# Substitutions in a nanobody designed against ACR

The target is ACR, with the sequence: MRTWRDGDGTLTVDTKSEAEPGARAREVPLRIAASYRARTKGLLGRDGIEGAMMLTPCGSVHTFRMRFPIDVAYLDRKFRVLAVTTMKPGRLGLPRLRARHVVEAEAGAMERWGVRPGVRLELKAASATAP

The starting nanobody, numbered sequentially rather than by an antibody scheme, is: QVQLQESGGGLVQAGGSLRLSCTTSGLIFSIDLMSWFRQAPGEEREFVGAIDWSGTPLDYADSVKGRFTISRDNAKNTFYLQMNSLKTEDTAVYYCAAVRGFSPGRRDPKLYWGQGTQVTVSS

Co-folded model of the target and the binder:
Amino acid sequence: MRTWRDGDGTLTVDTKSEAEPGARAREVPLRIAASYRARTKGLLGRDGIEGAMMLTPCGSVHTFRMRFPIDVAYLDRKFRVLAVTTMKPGRLGLPRLRARHVVEAEAGAMERWGVRPGVRLELKAASATAP
Amino acid sequence: QVQLQESGGGLVQAGGSLRLSCTTSGLIFSIDLMSWFRQAPGEEREFVGAIDWSGTPLDYADSVKGRFTISRDNAKNTFYLQMNSLKTEDTAVYYCAAVRGFSPGRRDPKLYWGQGTQVTVSS
């Protein structure tokens, strides 16, 4: 079982089975929030986000006190997308029992990246301290 | 454990009003806020609105703003959802939820659910 640590990484979206022949795998800058403190803070106090943030472990989120809307992707333990929702500030999200990770991005980003239910994401930490 | 019981559901004509109740009992000291969700046939449960434990409303879903109001009975552990100007698309099972582990800095709250109460809005 892999143990995640706070830090930077890369999110890659696997869309090879989709309708865009010749499309390249999209790489997105990733921030990893694995510690209790980082998961608790999330995107609070920010006016936006570039790339994506993964909260892990995580199966539910809320957006109270956030300053901007976000897209939320819920991932199972194999990094398959279970659901994608757009959340305005001031909302409680529906928890997903199978979710082990949550990826957050600016509203609209998941559609642009091809992140939708059934898609598998690849998440790699930039650090040499991989498990 | 906290226990939740919804009541007040039923059949109502479009344009009408209905008030749902959520009575809480059991271990209530650590509840941070109360919320209502609803689930239409074939859909996931969706957020309707939330109120903190003291009775201050936090927010409502856009589809119900101006028509629905969440409130608390000061003398009891009972929360209400007043639904006015009901539309057929409001037809759903309505769920009360107690929320623990919520604060401005905590992003992973735990939700505890009631069994739900059916609201059917006829045209």
């Amino acid at each position: 079982m892999r143990t995640w640590r706070d830090g930077d990484g890369t999110l890659t979206v696997d869309t090879k089975s989709e309708a865009e022949p010749g499309a390249r795998a999209r790489e997105v800058p990733l921030r990893i929030a694995a510690s209790y403190r980082a998961r608790t803070k999330g995107l609070l106090g920010r006016d936006g986000i570039e790339g994506a943030m993964m909260l892990t472990p995580c199966g539910s989120v809320h957006t109270f006190r956030m300053r901007f809307p976000i897209d939320v992707a819920y991932l199972d333990r194999k990094f398959r997308v279970l659901a994608v929702t757009t959340m305005k500030p001031g909302r409680l999200g529906l928890p997903r029992l199978r979710a082990r990770h949550v990826v957050e991005a600016e509203a609209g980003a998941m559609e642009r990246w091809g992140v939708r239910p059934g898609v598998r994401l690849e998440l790699k930490a930039a650090s040499a301290t991989a498990p | 454990q906290v226990q939740l019981q919804e009541s007040g559901g039923g059949l109502v004509q479009a344009g009408g009003s209905l008030r749902l109740s959520c009575t809480t009992s059991g271990l209530i000291f650590s509840i941070d806020l109360m919320s209502w969700f609803r689930q239409a046939p074939g859909e996931e449960r969706e957020f309707v609105g939330a109120i903190d434990w003291s009775g201050t409303p936090l927010d409502y879903a856009d589809s119900v703003k101006g028509r629905f109001t969440i409130s608390r009975d000061n003398a009891k552990n009972t929360f209400y959802l007043q639904m006015n100007s009901l539309k057929t698309e409001d037809t759903a099972v309505y769920y009360c939820a107690a929320v623990r582990g919520f604060s401005p800095g905590r992003r992973d709250p735990k939700l505890y659910w009631g069994q739900g109460t059916q609201v059917t809005v006829s045209s």

All structures and binding outcomes here come from computation, and none has been measured.

## S35K and R107H

Together, S35K and R107H render the binder less potent at binding the target, as predicted against the starting design, which is the first parent sequence. In the parent, CDR3 residue Arg107 lies against the target's Thr40 and His62, hydrogen-bonds to the His62 backbone and forms a salt bridge with Glu104. Ser35, in CDR1, only grazes the target's Leu92.

The mutant cannot be placed reliably on the target, so its contacts are unknown. A shorter, mostly neutral histidine would plausibly lose the salt bridge, and lysine brings charge close to a leucine. Both substitutions are dropped.

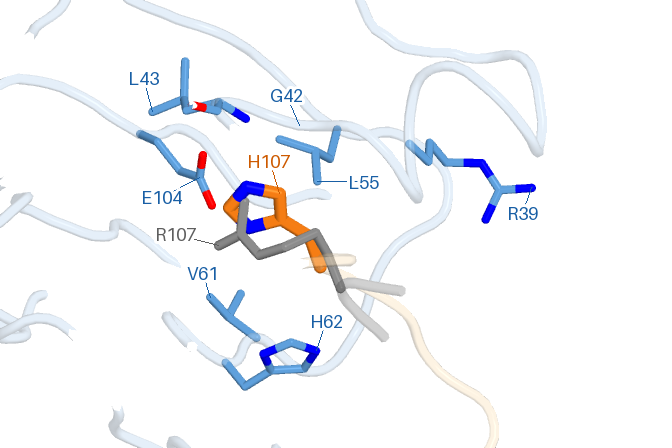
R107H near the target's Arg39, His62 and Glu104, with the old side chain in gray, the new one in orange and target residues in blue. The close-ups each come from a single predicted structure, whose polar contacts are dashed; the discussion ignores those that don't recur across predictions.

## D59A and R107E

Once D59A and R107E are in the sequence, predicted affinity is lower. The parent's Asp59, in CDR2, touches the target's Gly90 and pairs with Arg91. Alanine cannot make that salt bridge, while glutamate at 107 reverses the charge that complemented the target's Glu104. Either could hurt, but the mutant's binding geometry is too uncertain to tell. The parent stays.

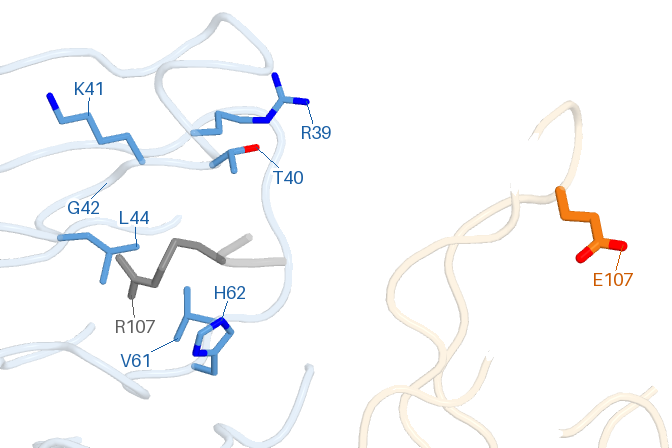
R107E laid onto the earlier design's pose, near the target's Arg39, Thr40 and His62.

## L58W and V99L

Against the parent sequence, L58W with V99L likely loses on predicted binding. The binder's Leu58, in CDR2, rests on the target's Phe64, and Val99, in CDR3, brushes Leu92. Both replacements are hydrophobic but larger, so crowding is a possible cause. No dependable model of the complex is available to check this, and neither is kept.

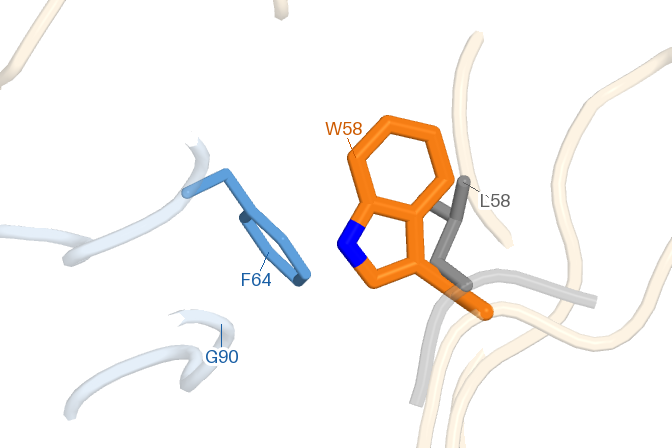
L58W beside the target's Phe64 and Gly90.

## R107T and P109I

R107T and P109I are predicted to render the binder more potent at binding the target. Thr107 gives up arginine's contacts, including the salt bridge to the target's Glu104. It instead nestles against Cys58 and Val61 and makes a backbone hydrogen bond with Ser60. Ile109, also in CDR3, retains proline's backbone hydrogen bond to Ser60 and its contact with His62.

Nearby, the binder's Arg106 gains a backbone-to-backbone hydrogen bond with the target's Thr40, and Asp108 gains a salt bridge with Arg39. Both new residues are β-branched and favor extended backbones, which may help the loop settle along the target. Their effects cannot be separated, and both enter the parent sequence.

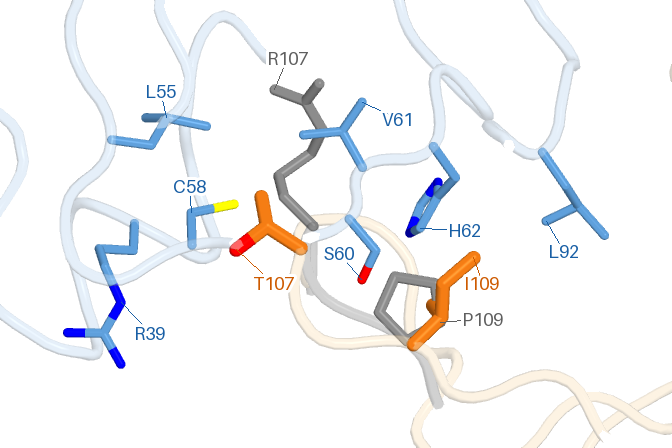
R107T and P109I among the target's Cys58, Ser60, Val61 and His62.

## G105S and R106K

With G105S and R106K in CDR3, affinity is expected to be lower. The parent's Gly105 skims the target's Arg39, Thr40, Lys41, Leu44 and His62. Arg106 hydrogen-bonds to Tyr36, lies against Thr40 and makes backbone hydrogen bonds with Thr40 and His62.

The mutant has no trustworthy placement. Serine may restrict a turn that needs glycine's flexibility, and lysine keeps the charge but lacks arginine's broad hydrogen-bonding group. The parent is retained.

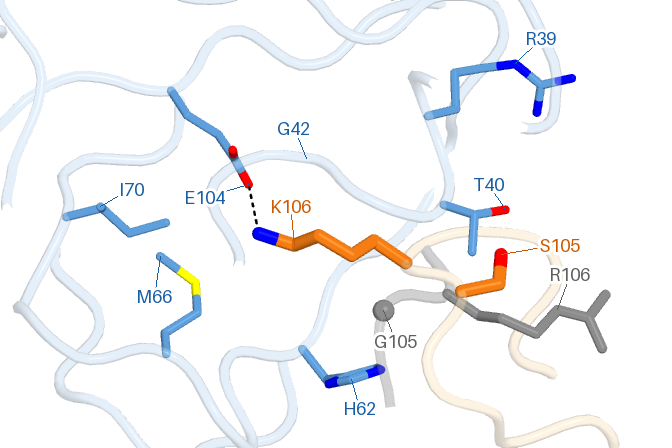
G105S and R106K near the target's Thr40, His62, Met66 and Glu104.

## D59L and T107Q

Compared with the parent sequence, D59L with T107Q likely loses heavily on computed binding. Leucine removes the binder's negative charge opposite the target's Arg91. Glutamine puts a long polar side chain where compact Thr107 fits against the target's Cys58 and Val61. These remain inferences, since the model finds no convincing arrangement for the mutant. Neither substitution is carried forward.

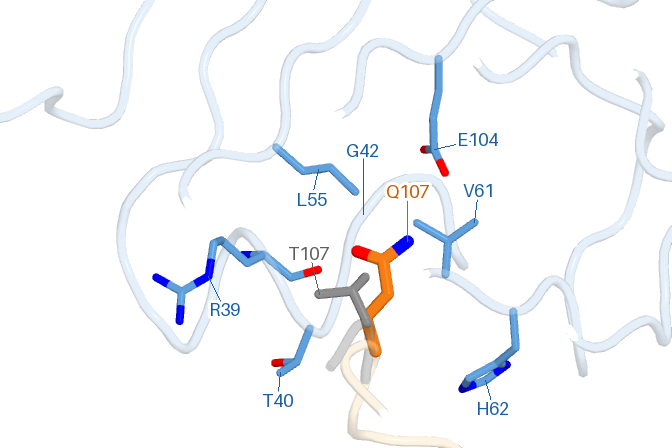
T107Q laid onto the earlier design's pose, near the target's Arg39, Val61 and His62.

## R106V and I109L

In the prediction, R106V and I109L render the binder less potent at binding the target. Valine cannot reproduce the hydrogen bond from the binder's Arg106 to the target's Tyr36. Leucine is the same size as Ile109 but branches differently, which could disturb its fit by the target's Ser60 and His62. The mutant's position on the target is unresolved, and the parent stands.

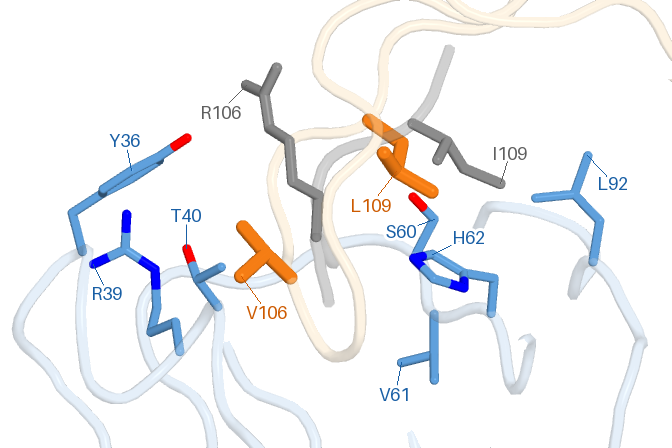
R106V and I109L near the target's Tyr36, Thr40, Ser60 and His62.

## D59E and R106N

Once D59E and R106N are present, modelled affinity is lower. The binder's Glu59 preserves the contact with the target's Gly90 and the salt bridge with Arg91, and also reaches Phe64. Asn106 hydrogen-bonds to the target's Glu104 but loses arginine's contacts with Tyr36, Thr40 and His62. That makes position 106 the likelier source of the loss, although it is not changed alone. Both are discarded.

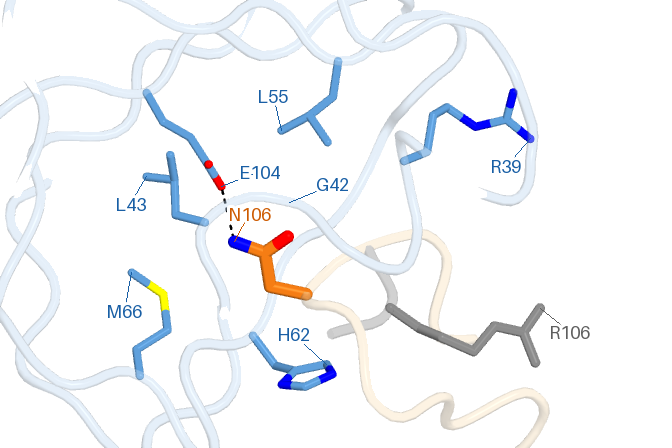
R106N near the target's His62, Met66 and Glu104, with the old binder laid onto the new pose.

## P104N and D108N

Against the parent sequence, P104N with D108N likely wins on predicted binding by a wide margin. In CDR3, Pro104 leans on the target's Arg65, whereas Asn104 only brushes Tyr36 and Thr40. Asn108 gives up the salt bridge to the target's Arg39 and lightly touches Tyr36, Arg39 and Ser60. Elsewhere, the binder's Leu33 gains contact with the target's Leu92, and Asp59 with Phe64.

The local contacts do not explain so large a gain. Removing a rigid proline and a charge may let the binder seat better as a whole. Both substitutions join the parent sequence.

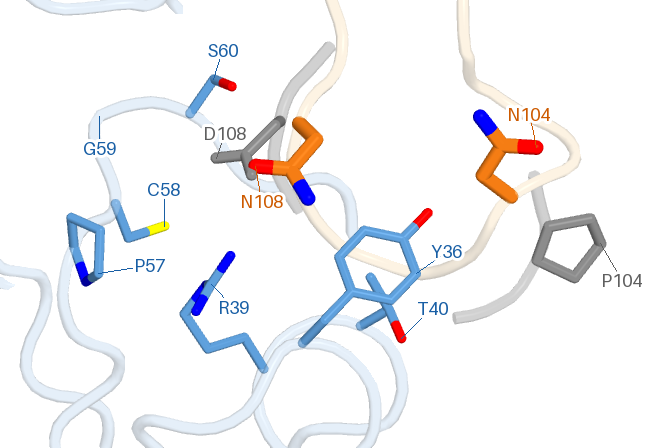
P104N and D108N near the target's Tyr36, Arg39, Thr40 and Ser60.

## L58S and N108Y

L58S and N108Y are expected to render the binder less potent at binding the target. Ser58 still meets the target's Phe64, with less hydrophobic surface to offer. Tyr108 spreads over the target's Ser60, Val61, His62 and Leu92 and hydrogen-bonds to the Gly93 backbone.

However, the binder's Asp59 loses Phe64 and its salt bridge to Arg91, and Thr107 leaves Cys58. New contacts from the binder's Leu33 to Phe64 and from Arg106 to Thr40 apparently do not compensate. A bulky side chain may add contacts locally while displacing others. The parent is kept.

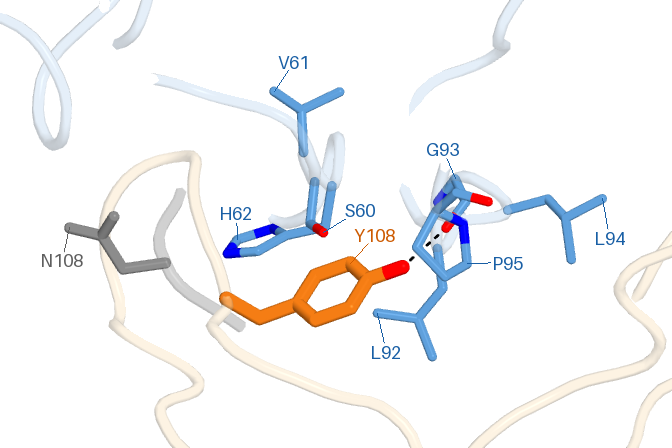
N108Y among the target's Ser60, Val61, His62, Leu92 and Gly93.

## L33I and F102R

Once L33I and F102R are introduced, predicted affinity is much lower. The parent's Phe102, in CDR3, sits against the target's His62 and Phe64. Arg102 leaves these rings to contact and hydrogen-bond with Tyr36, while Ile33, in CDR1, trades the target's Leu92 for Phe64.

The binder's Val99 and Ile109 pick up Leu92, but Ile109 loses His62, and framework Glu44 loses its salt bridge with the target's Arg96. A charged side chain seems a poor replacement on this aromatic patch. Neither substitution is retained.

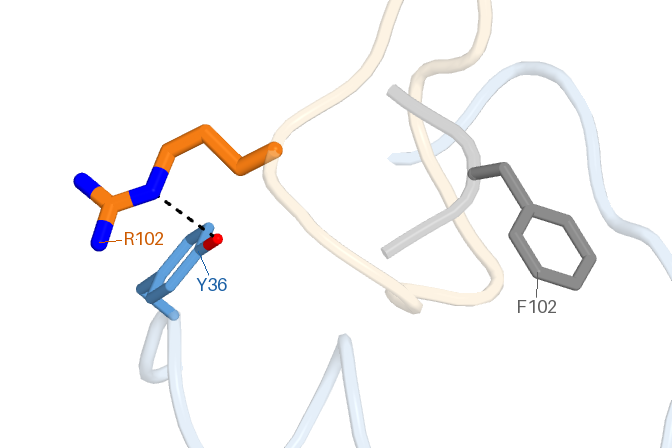
F102R beside the target's Tyr36, with the old binder laid onto the new pose.

## S35G and F102R

Relative to the parent sequence, S35G with F102R likely loses by a large margin on modelled binding. Gly35 gives up serine's faint contact with the target's Leu92. Arg102 again abandons His62 and Phe64, this time only grazing Tyr36. The binder's Leu33 gains Phe64 and Val99 gains Leu92, while Asp59 loses Phe64.

Two large losses with different partner substitutions point toward F102R as the shared cause, without proving it. The parent is unchanged.

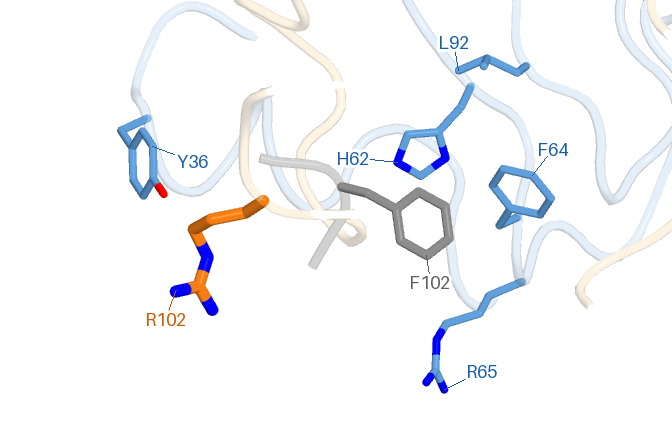
F102R with the target's Tyr36, His62, Phe64 and Leu92.

## M34I and S103N

According to the model, M34I and S103N render the binder more potent at binding the target. Neither position 34 in CDR1 nor position 103 in CDR3 holds a persistent target contact before or after, so contacts do not account for the gain. An indirect effect on internal packing or loop shape is possible. Both become part of the parent sequence.

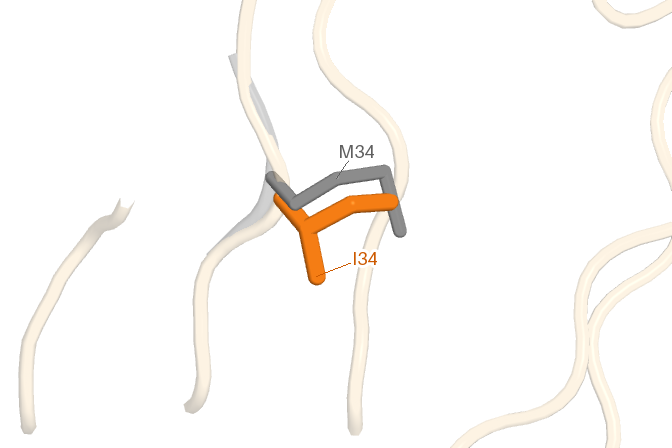
M34I, with no target residue close enough to be drawn.

## F102I and L111S

With F102I and L111S in place, computed affinity is far lower. The parent's Phe102 now spans the target's His62, Phe64 and Leu92, and Ile102 reaches only His62 and Phe64. Ser111, in CDR3, loses leucine's contact with the target's Pro95.

The binder's Leu33 shifts from Leu92 to Phe64, and framework residues Phe47 and Glu44 lose the target's Leu92 and Leu94, respectively. Shrinking both hydrophobic side chains appears to loosen the hold on this nonpolar loop. Both substitutions are set aside.

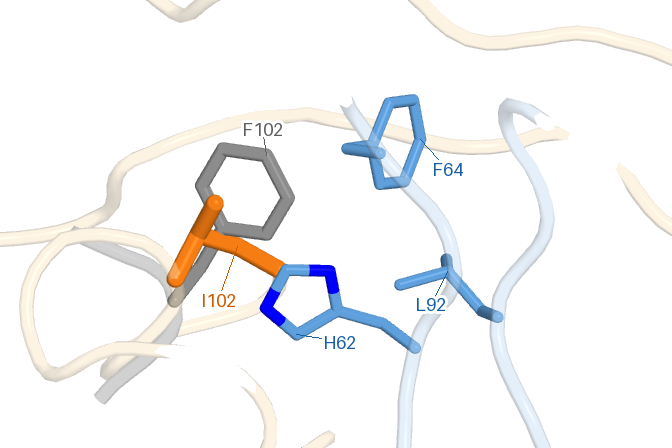
F102I beside the target's His62, Phe64 and Leu92.

## S35D and R106Q

Against the parent sequence, S35D with R106Q likely loses substantially on predicted binding. In this parent, Arg106 pairs its backbone with the target's Thr40 and His62, lies along Leu44 and Met66, donates a further hydrogen bond to the His62 backbone and forms a salt bridge with Glu104.

Neutral glutamine cannot supply that salt bridge, and Asp35 would place a charge near the target's hydrophobic Leu92. The mutant yields no reliable complex, so either may be responsible. The parent stays.

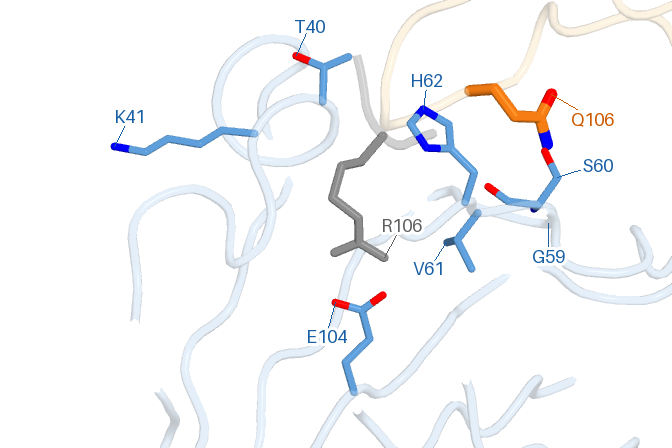
R106Q laid onto the earlier design's pose, near the target's Thr40, His62 and Glu104.

## T107M and N108Q

T107M and N108Q are predicted to render the binder much less potent at binding the target. Met107 keeps threonine's contact with the target's Arg39 but exchanges Cys58 for Tyr36. The parent's Asn108 now makes a backbone-to-backbone hydrogen bond with the target's Ser60, which Gln108 only grazes.

The binder's Leu33 also loses Leu92. Its Phe47 gains Phe64, and its Lys65 moves away from the like-charged Arg91, yet these changes do not rescue the mutant. Longer side chains may pull CDR3 out of alignment with the target backbone. Neither is kept.

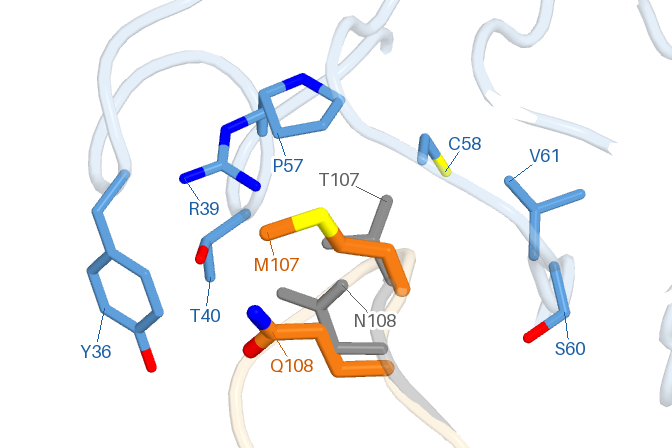
T107M and N108Q near the target's Tyr36, Arg39, Cys58 and Ser60.

## The final design

The best design carries M34I, S103N, P104N, R107T, D108N and P109I. It has a confidently modelled interface and is predicted to bind far better than the starting nanobody.

Its sequence is: QVQLQESGGGLVQAGGSLRLSCTTSGLIFSIDLISWFRQAPGEEREFVGAIDWSGTPLDYADSVKGRFTISRDNAKNTFYLQMNSLKTEDTAVYYCAAVRGFNNGRTNIKLYWGQGTQVTVSS

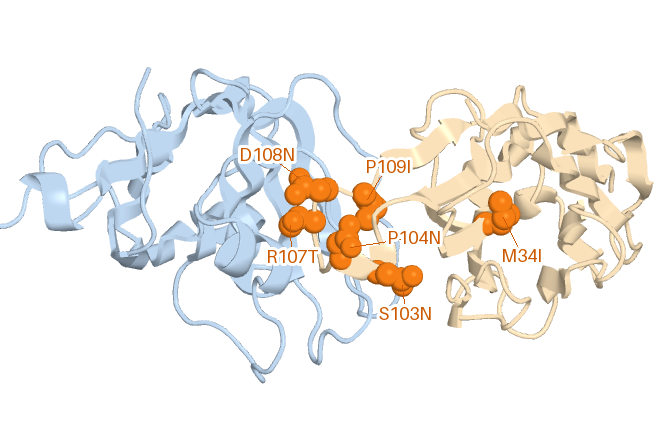
The whole final complex, with the target in pale blue, the binder in pale orange and side chains that differ from the start as orange spheres.

## What ACR wants from a binder

Every substitution comes paired with another, so preferences at single positions are inferences. The predictions favor a CDR3 whose backbone hydrogen-bonds along the target's Ser60 and His62. Its positions do best with glycine at 105, arginine at 106 reaching the target's Glu104, compact threonine at 107, small neutral asparagine at 108 and isoleucine at 109. They also favor Ile34, Asn103 and Asn104 in the binder, for reasons that direct contacts do not reveal.

The target's Phe64 and its loop from Leu92 to Pro95 appear to want hydrophobic partners. The binder supplies an aromatic ring at 102 and leucines at 33, 58 and 111, alongside framework Phe37, Phe47 and Trp113. Acidic binder residues meet the basic rim: Asp59 pairs with the target's Arg91, Asp62 with Lys88 and Arg91, and Glu44 with Arg96. Of these acids, only Asp59 is varied here.

The predictions argue against replacing the binder's Phe102 or Arg106, lengthening the side chains at 107 and 108, putting a charge at 35 or removing the charge at 59. They favor the fit of the whole loop over any one added contact, since two of the improvements come while giving up a salt bridge.